Reading a Ketoreductase Surface Through Its Binder

A phenylalanine on one of the target's helices gives this site its character. Next to it runs a strand whose backbone can pair with a strand of the binder, and apolar side chains surround both. The target is the putative aflatoxin biosynthesis ketoreductase nor-1 from Dothideomycetes, possibly one domain of it. The binder is an 88-residue miniprotein. Nothing here is measured: the structures are predicted, and every effect on binding comes from a structure prediction model's scoring of the interface.

Target sequence: MAARPHDVAGAETMAAMDAATMRRAFEINTVAAFTLIKALVPTFRMNSSPAADKPKFVVMASRMGSVGSNGTNAGASNVAGGGGYAYRASKAALNAVVRSFSVDVPEVDFALVHPGRVETNLVKTKEEGAIDVDESVADVLKLIDRLGEEEELSSGCFVDRFGNVIPW

Starting binder, the first baseline: MLIVVEQDADPEAKDVAEQHKEAVKLFRKALKKVKPKDDPFAVINLGEDGVEADVISKKKGKDKKAEKLLKKLMKKLIIAYNKNSFDN

Folding the sequences together gives this model.
Amino acid sequence: MAARPHDVAGAETMAAMDAATMRRAFEINTVAAFTLIKALVPTFRMNSSPAADKPKFVVMASRMGSVGSNGTNAGASNVAGGGGYAYRASKAALNAVVRSFSVDVPEVDFALVHPGRVETNLVKTKEEGAIDVDESVADVLKLIDRLGEEEELSSGCFVDRFGNVIPW
Amino acid sequence: MLIVVEQDADPEAKDVAEQHKEAVKLFRKALKKVKPKDDPFAVINLGEDGVEADVISKKKGKDKKAEKLLKKLMKKLIIAYNKNSFDN
């Protein structure tokens, strides 16, 4: 059992969760992300070059944003499901926002990428499912090179750091 | 061009709307210093320490300093992600 750095799991139990926290999470993870991406779209269109590869837009996503995975006993999770009301909901909504951008802006390859649970000074064992940050960086950068090159890594995909599809 | 974004869900974060305006401004300023043909890489990290928007020229892997900086920025972004995440 691993402690979270911010104790967010304790703050988002059914008992602890409230509407204000839910609204705040949506403001940050969903609404603000939409606004940022929308502001950046013209930049992609003005900075295109025939010699350059198609632009890629990578958003740090979360396996917990997967509705289809919630309540499953997947071996990669420290949590069996439930809870995390604001985080789960806002990250699932982020998926929807990015997916719509991928349809509306076909000249950009969008990807939702879960980088894995990273080892910190507070969590230092790979036996708890944590990985070395250098390993995560390497895996993510390698995945980014593959985006748009494979059918399952097409624009709007939701994948882990290895390119495995995460259920919606 | 590649853009990687992390937004911190920390309840004590600065005004999110203002952070995003600053991020766009910093990104556009940094992008002016890099030619599109040099395969720019942008890392946008919005966290408790403020807004960072860095644009790096990869030059198709020929610039060792740029590659080292990219890895450093990605480390910082992924650490920030993990700080406020339930993920595993």

The phenylalanine is target Phe44, and the pairing strand includes target Lys56, Val58 and Met60. In the starting model, binder residues 1 to 6 run along that strand, helix 1 lies near target Leu36 and Leu40, and helix 2 covers target Val133, Val137 and Leu141. Each candidate below changes the current baseline.

Candidate 1 carries the substitutions M1L and F41W. Affinity class for M1L with F41W: unaltered, by prediction, so the baseline stays. Met1, in the binder's first loop, touches target Phe44 and shares backbone hydrogen bonds with target Lys56. Leu1 does the same. Residue 41, on the binder's second strand, has no lasting contact as Phe or as Trp. Swapping one apolar side chain for another probably changes little here.

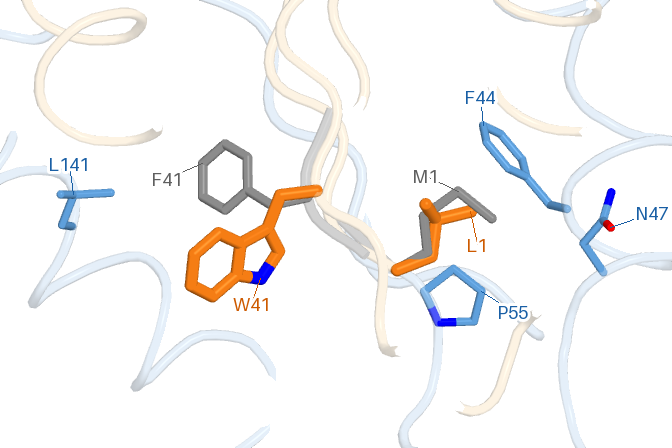
M1L and F41W on the binder, old side chains in gray and new ones in orange, with target Phe44, Asn47, Pro55 and Leu141 in blue. Only one of the repeated predictions is pictured each time, with dashes for its possible hydrogen bonds; some don't hold up in repeat predictions, and the text doesn't count them.

Candidate 2 carries N84L and N88W. With this pair, the binder is probably no different from the baseline, which is kept. Asn84, near the end of helix 2, only grazes target Tyr87; Leu84 grazes Arg4 as well. Asn88, the last residue, has a few slight contacts, whereas Trp88 lies against target Val8 and Ala9. The contacts don't show why this extra apolar contact brings no predicted gain.

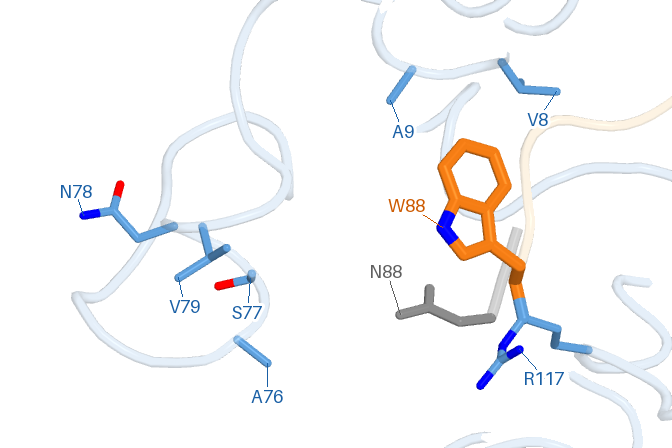
N88W at the binder's end, near target Val8, Ala9, Asn78 and Arg117.

Candidate 3 carries I3N and F27V. This variant's predicted grip on the target is looser than before, and the baseline stands. Ile3, on strand 1, rests against target Phe44 and Phe57 while its backbone pairs with Lys56 and Val58. Asn3 loses all of this. On helix 1, Val27 keeps Phe27's contact with target Leu40 but not the one with Thr43. The whole binder also settles differently. Polar Asn probably suits the apolar surroundings of position 3 poorly, though the two substitutions can't be separated.

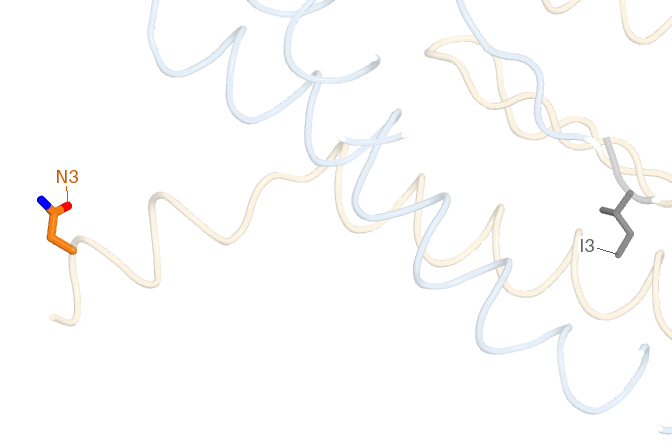
I3N, with the old binder laid onto the new pose.

Candidate 4 carries P11Y. Affinity class for P11Y: unaltered, as modelled, so the baseline remains. Pro11 sits in the loop before helix 1, where its backbone hydrogen-bonds to target Arg24. Tyr11 keeps that bond and adds contacts with target Thr21 and Ala25, while binder Phe86 loses its contact with Glu12. The small gain and loss may offset each other.

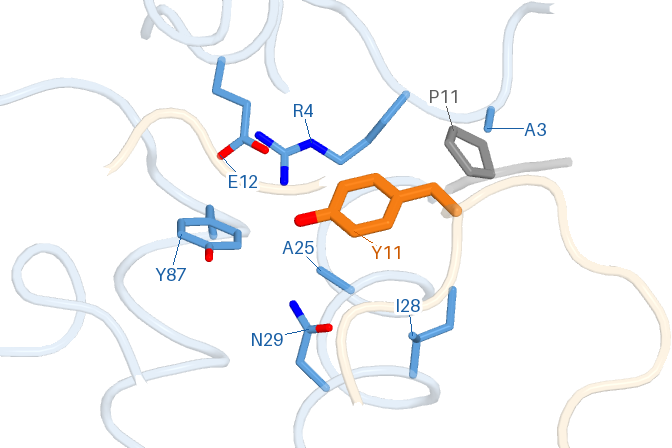
P11Y in the loop before helix 1, near target Arg4, Glu12, Ala25 and Ile28.

Candidate 5 carries F86E. With F86E, the binder is probably stronger than the baseline, and it becomes the new one. Phe86, in the final loop, touches seven target residues, among them Val8, Met64 and Tyr87. Glu86 gives these up for a slight contact with Arg117. At the other end of the binder, Met1 moves from target Phe44 to Asp53 and Lys56, and Leu2 moves from Ile144 to Phe44. Glu's charge is opposite to that of Arg117, which may help, but the contacts don't really explain the gain.

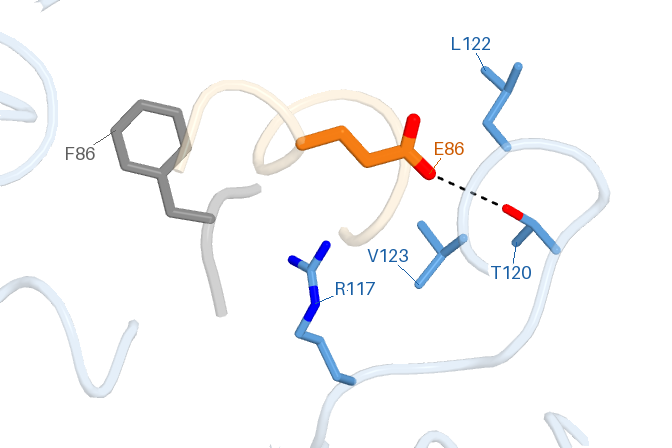
F86E, with the old binder laid onto the new pose and target Arg117, Thr120, Leu122 and Val123 shown.

Candidate 6 carries D8S, I44L and D87E. The trio's predicted grip is much looser than before, and the baseline is kept. Ser8 grazes target Ile28, where Asp8 had no lasting contact. Leu44, on strand 2, sits more firmly against target Leu36 than Ile44 did. Glu87 gains hydrogen bonds to Ser62 and, through its backbone, to Arg117. Yet binder Val4 loses target Phe44 and its backbone pairing with Lys56, which may account for part of the cost. Which substitution is responsible remains open.

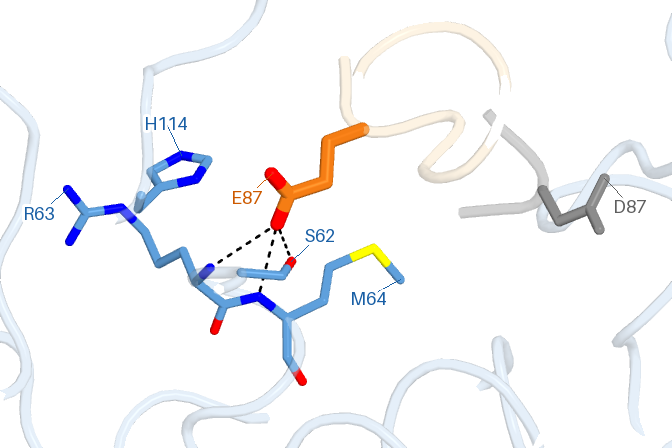
D87E, with the old binder laid onto the new pose and target Ser62, Arg63, Met64 and His114 shown.

Candidate 7 carries I79K. Affinity class for I79K: badly compromised, by prediction, so the baseline stays. Ile79, on helix 2, lies against target Val133. Lys79 still touches it, but the binder shifts, and Leu2 trades target Phe44 for Ile144. A charged side chain is probably a poor match for apolar Val133.

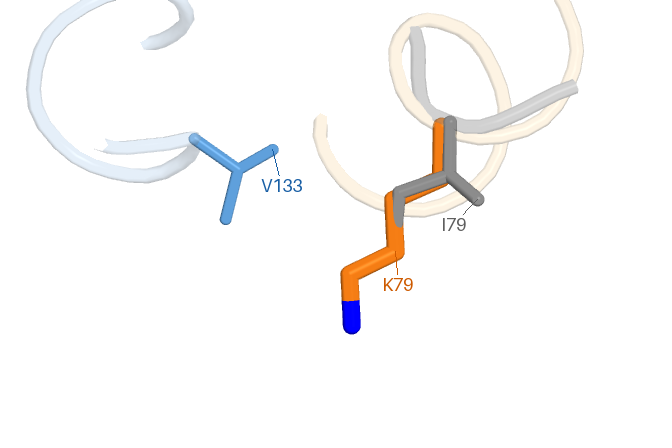
I79K on helix 2, beside target Val133.

Candidate 8 carries H20A and E86Y. With both, the binder is probably weaker than the baseline, which is retained. His20, on helix 1, hydrogen-bonds to the backbone of target Ala32 and touches Ala32 and Leu36. Ala20 keeps Leu36, adds Thr35 and loses the bond. Tyr86 regains target Val8, Ala9 and Met64, while Leu2 loses Phe44. Ala's side chain can't form a hydrogen bond, which may matter, but the two effects are not separated.

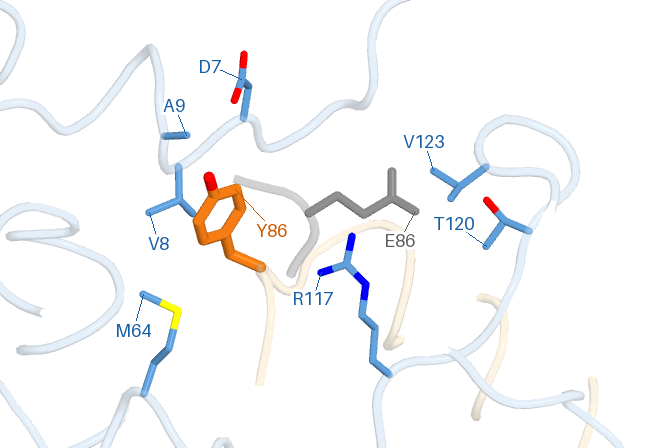
E86Y in the final loop, near target Val8, Ala9, Met64 and Arg117.

Candidate 9 carries K14E. The K14E variant's grip is predicted to be looser than before, and the baseline holds. Lys14, just before helix 1, makes only slight contact with target Arg24, and Glu14 makes none that lasts. Met1 and Leu2 rearrange, with Leu2 again leaving Phe44 for Ile144. These contacts don't explain how a change at position 14 causes the loss.

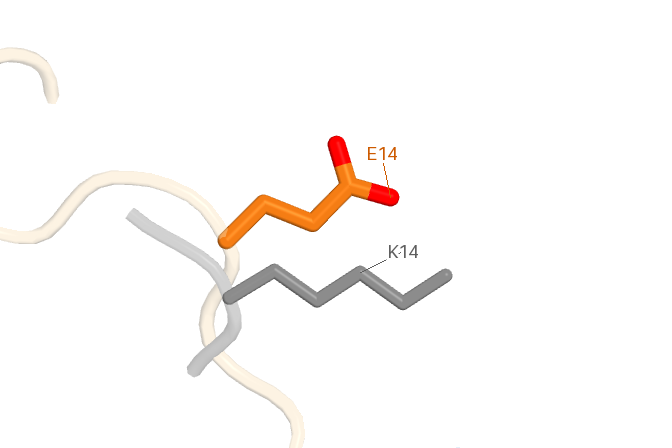
K14E in the loop before helix 1.

Candidate 10 carries I44L alone. Affinity class for I44L: severely compromised in the model, so the baseline is unchanged. Ile44 and Leu44 graze the same two target residues, Leu36 and Leu40. The visible changes are at the binder's start, where Leu2 swaps target Phe44 for Lys56. The contacts don't account for so large a drop, but I44L was also part of candidate 6, which fell as far.

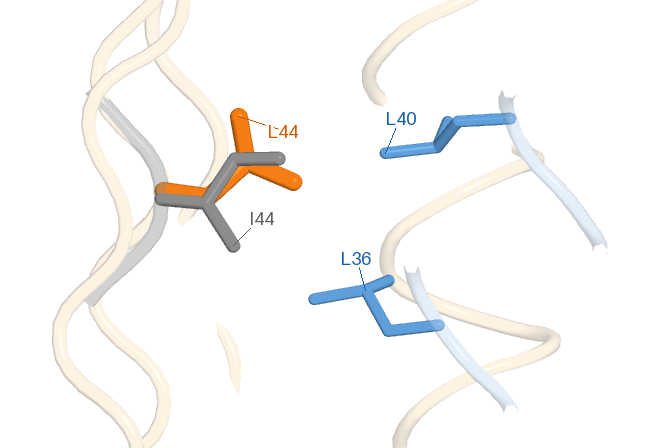
I44L on strand 2, beside target Leu36 and Leu40.

Candidate 11 carries A13Y, V16K and D87N. With these three, the binder is probably weaker than the baseline, which stays. Ala13 gives a backbone hydrogen bond to target Arg24, and Val16, on helix 1, touches Glu27. Tyr13 and Lys16 have no lasting contact, and Asn87 only grazes Asp7 and Arg117. The binder also shifts. Losing both anchors near the start of helix 1 may contribute, but no single substitution can be blamed.

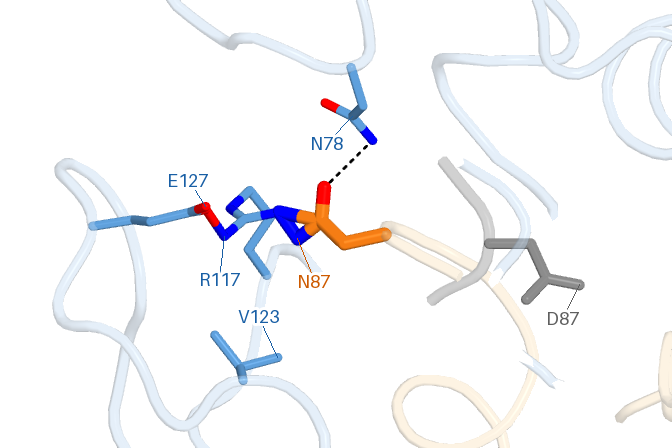
D87N, with the old binder laid onto the new pose and target Asn78, Arg117, Val123 and Glu127 shown.

Candidate 12 carries K14L, L70N and M74Q. This variant's predicted grip is far looser than before, and the baseline remains. In the baseline, Lys14 grazes target Arg24, Leu70 grazes Leu141, and Met74 rests against Val137. The variant's placement is too uncertain for its new contacts to be read. Two polar side chains facing apolar Val137 and Leu141 may be part of the problem.

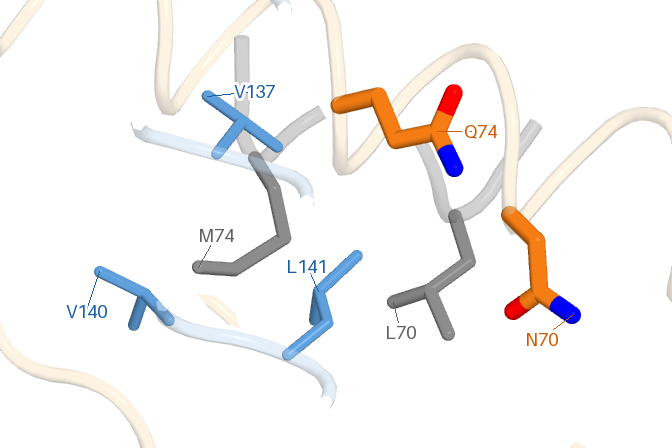
L70N and M74Q on helix 2, facing target Val137, Val140 and Leu141.

Candidate 13 carries I3V, E6I and D87Y. Affinity class for the trio: improved, by prediction, and it becomes the baseline. Val3 keeps Ile3's contacts with target Lys56 and Ile144. Glu6, on strand 1, touches Leu36 and Phe57; Ile6 adds Ile37 and Val59, though its backbone now pairs with Val58 and no longer with Met60. Tyr87 settles against target Val8, Met64 and Tyr87, where Asp87 had no lasting contact. Apolar Ile probably suits position 6 better than charged Glu, but the gain belongs to all three together.

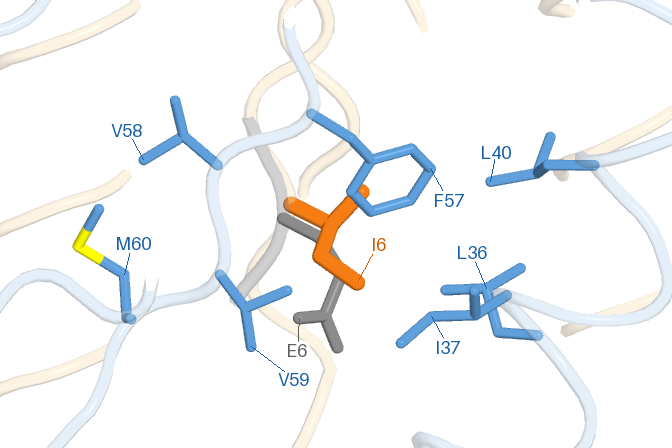
E6I on strand 1, among target Leu36, Ile37, Phe57, Val58 and Val59.

Candidate 14 carries V3K and I6G. With this pair, the binder is probably much weaker than the baseline, which is kept. Lys3 loses Val3's contacts with target Lys56 and Ile144. Gly6 gives up Ile6's apolar neighbors and its pairing with Val58, and only grazes Glu27. The binder moves, leaving its Asp39 close to like-charged target Asp53. Gly has no side chain to fill the space Ile6 occupied, a likely but unisolated cost.

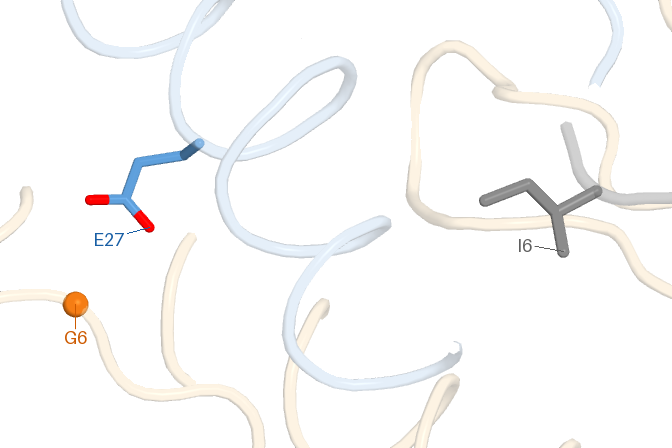
I6G, with the old binder laid onto the new pose and target Glu27 shown.

Candidate 15 carries V4F, F41L and I78S. The predicted grip is far looser than before, and the baseline stands. In the baseline, Val4 touches target Phe44 and Phe57 and pairs with Lys56 and Val58. Phe41 now rests against Leu141 and Ile144, and Ile78, on helix 2, against Pro115, Val133, Ser136 and Val137. The variant has no dependable placement, so its contacts can't be compared. Polar Ser in Ile78's mostly apolar setting is one plausible cause among three.

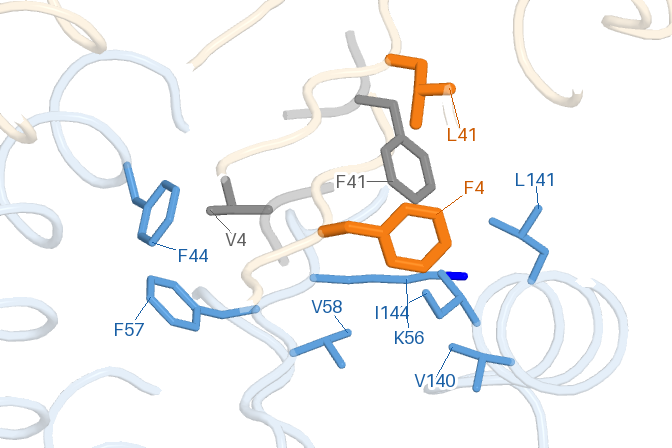
V4F and F41L laid onto the earlier pose, with target Phe44, Phe57, Leu141 and Ile144 among the residues shown.

Candidate 16 carries I6Y and D8Q. Affinity class for the pair: improved, again by prediction, and it becomes the baseline. Tyr6 keeps target Leu36, Phe57 and Val59, trades Ile37 for Ala33, and pairs through its backbone with both Val58 and Met60. Asp8 hydrogen-bonds to the backbone of Ala33; Gln8 bonds instead to the backbone of Met60 and to Lys91. Tyr's large aromatic ring probably suits this apolar patch, though the two contributions are not separated.

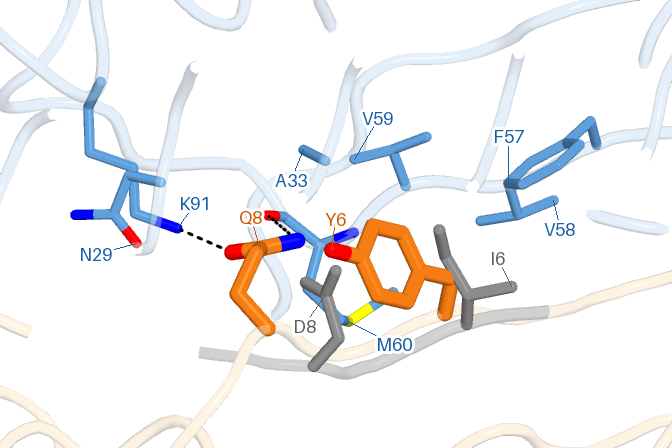
I6Y and D8Q, near target Ala33, Phe57, Val58, Met60 and Lys91.

Candidate 17 carries Y6F, K71V and L77R. With these, the binder is probably much weaker than the baseline, which stays. Phe6 keeps only Met60, losing its other side-chain contacts and its backbone pairing. Val71 grazes target Val137 and Leu141 just as Lys71 did. Leu77, on helix 2, touches Met60, but Arg77 has no lasting contact. The binder shifts as a whole. Replacing apolar Leu77 with a charged side chain may contribute, but the causes are mixed.

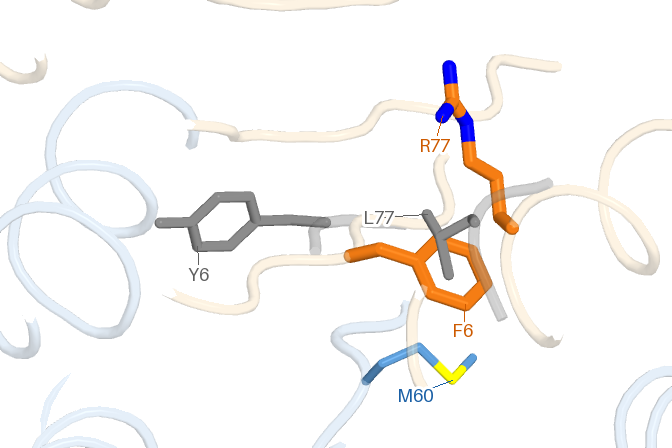
Y6F and L77R, with the old binder laid onto the new pose and target Met60 shown.

The best design overall is candidate 16, predicted to bind far more strongly than the starting binder.

Final binder: MLVVVYQQADPEAKDVAEQHKEAVKLFRKALKKVKPKDDPFAVINLGEDGVEADVISKKKGKDKKAEKLLKKLMKKLIIAYNKNSEYN

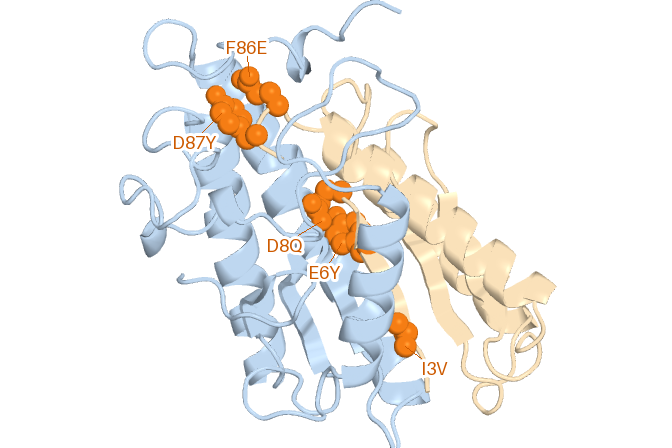
The whole final complex, target in pale blue and binder in pale orange, with side chains that differ from the start as orange spheres.

What this target wants, as far as the predictions favor anything, is a well-seated first strand. Binder positions 3 to 6 pair with target Lys56, Val58 and Met60 beside Phe44 and Phe57. Position 3 accepts Ile or Val, while Asn and Lys appear only in weaker variants. Position 6 does best in the model with Tyr, after Ile and then Glu; Gly and Phe fail there, but always in company. Gln at position 8 belongs to the best design, again without separate proof.

Helix 2 favors apolar side chains at positions 74, 77, 78 and 79, facing target Met60, Pro115, Val133 and Val137. Only I79K shows the harm of a charge by itself; the polar or charged substitutions at the other three were tested in groups. On strand 2, keep Ile44, since Leu alone is costly for reasons the contacts don't reveal. Keep Lys14 too, because Glu alone weakens the predicted binding.

In the final loop, Glu86 is a predicted gain in its own right, and Tyr87 arrives with a group that improves. The broader lesson is that more contact is not always better: F86E gives up many contacts and still scores as stronger.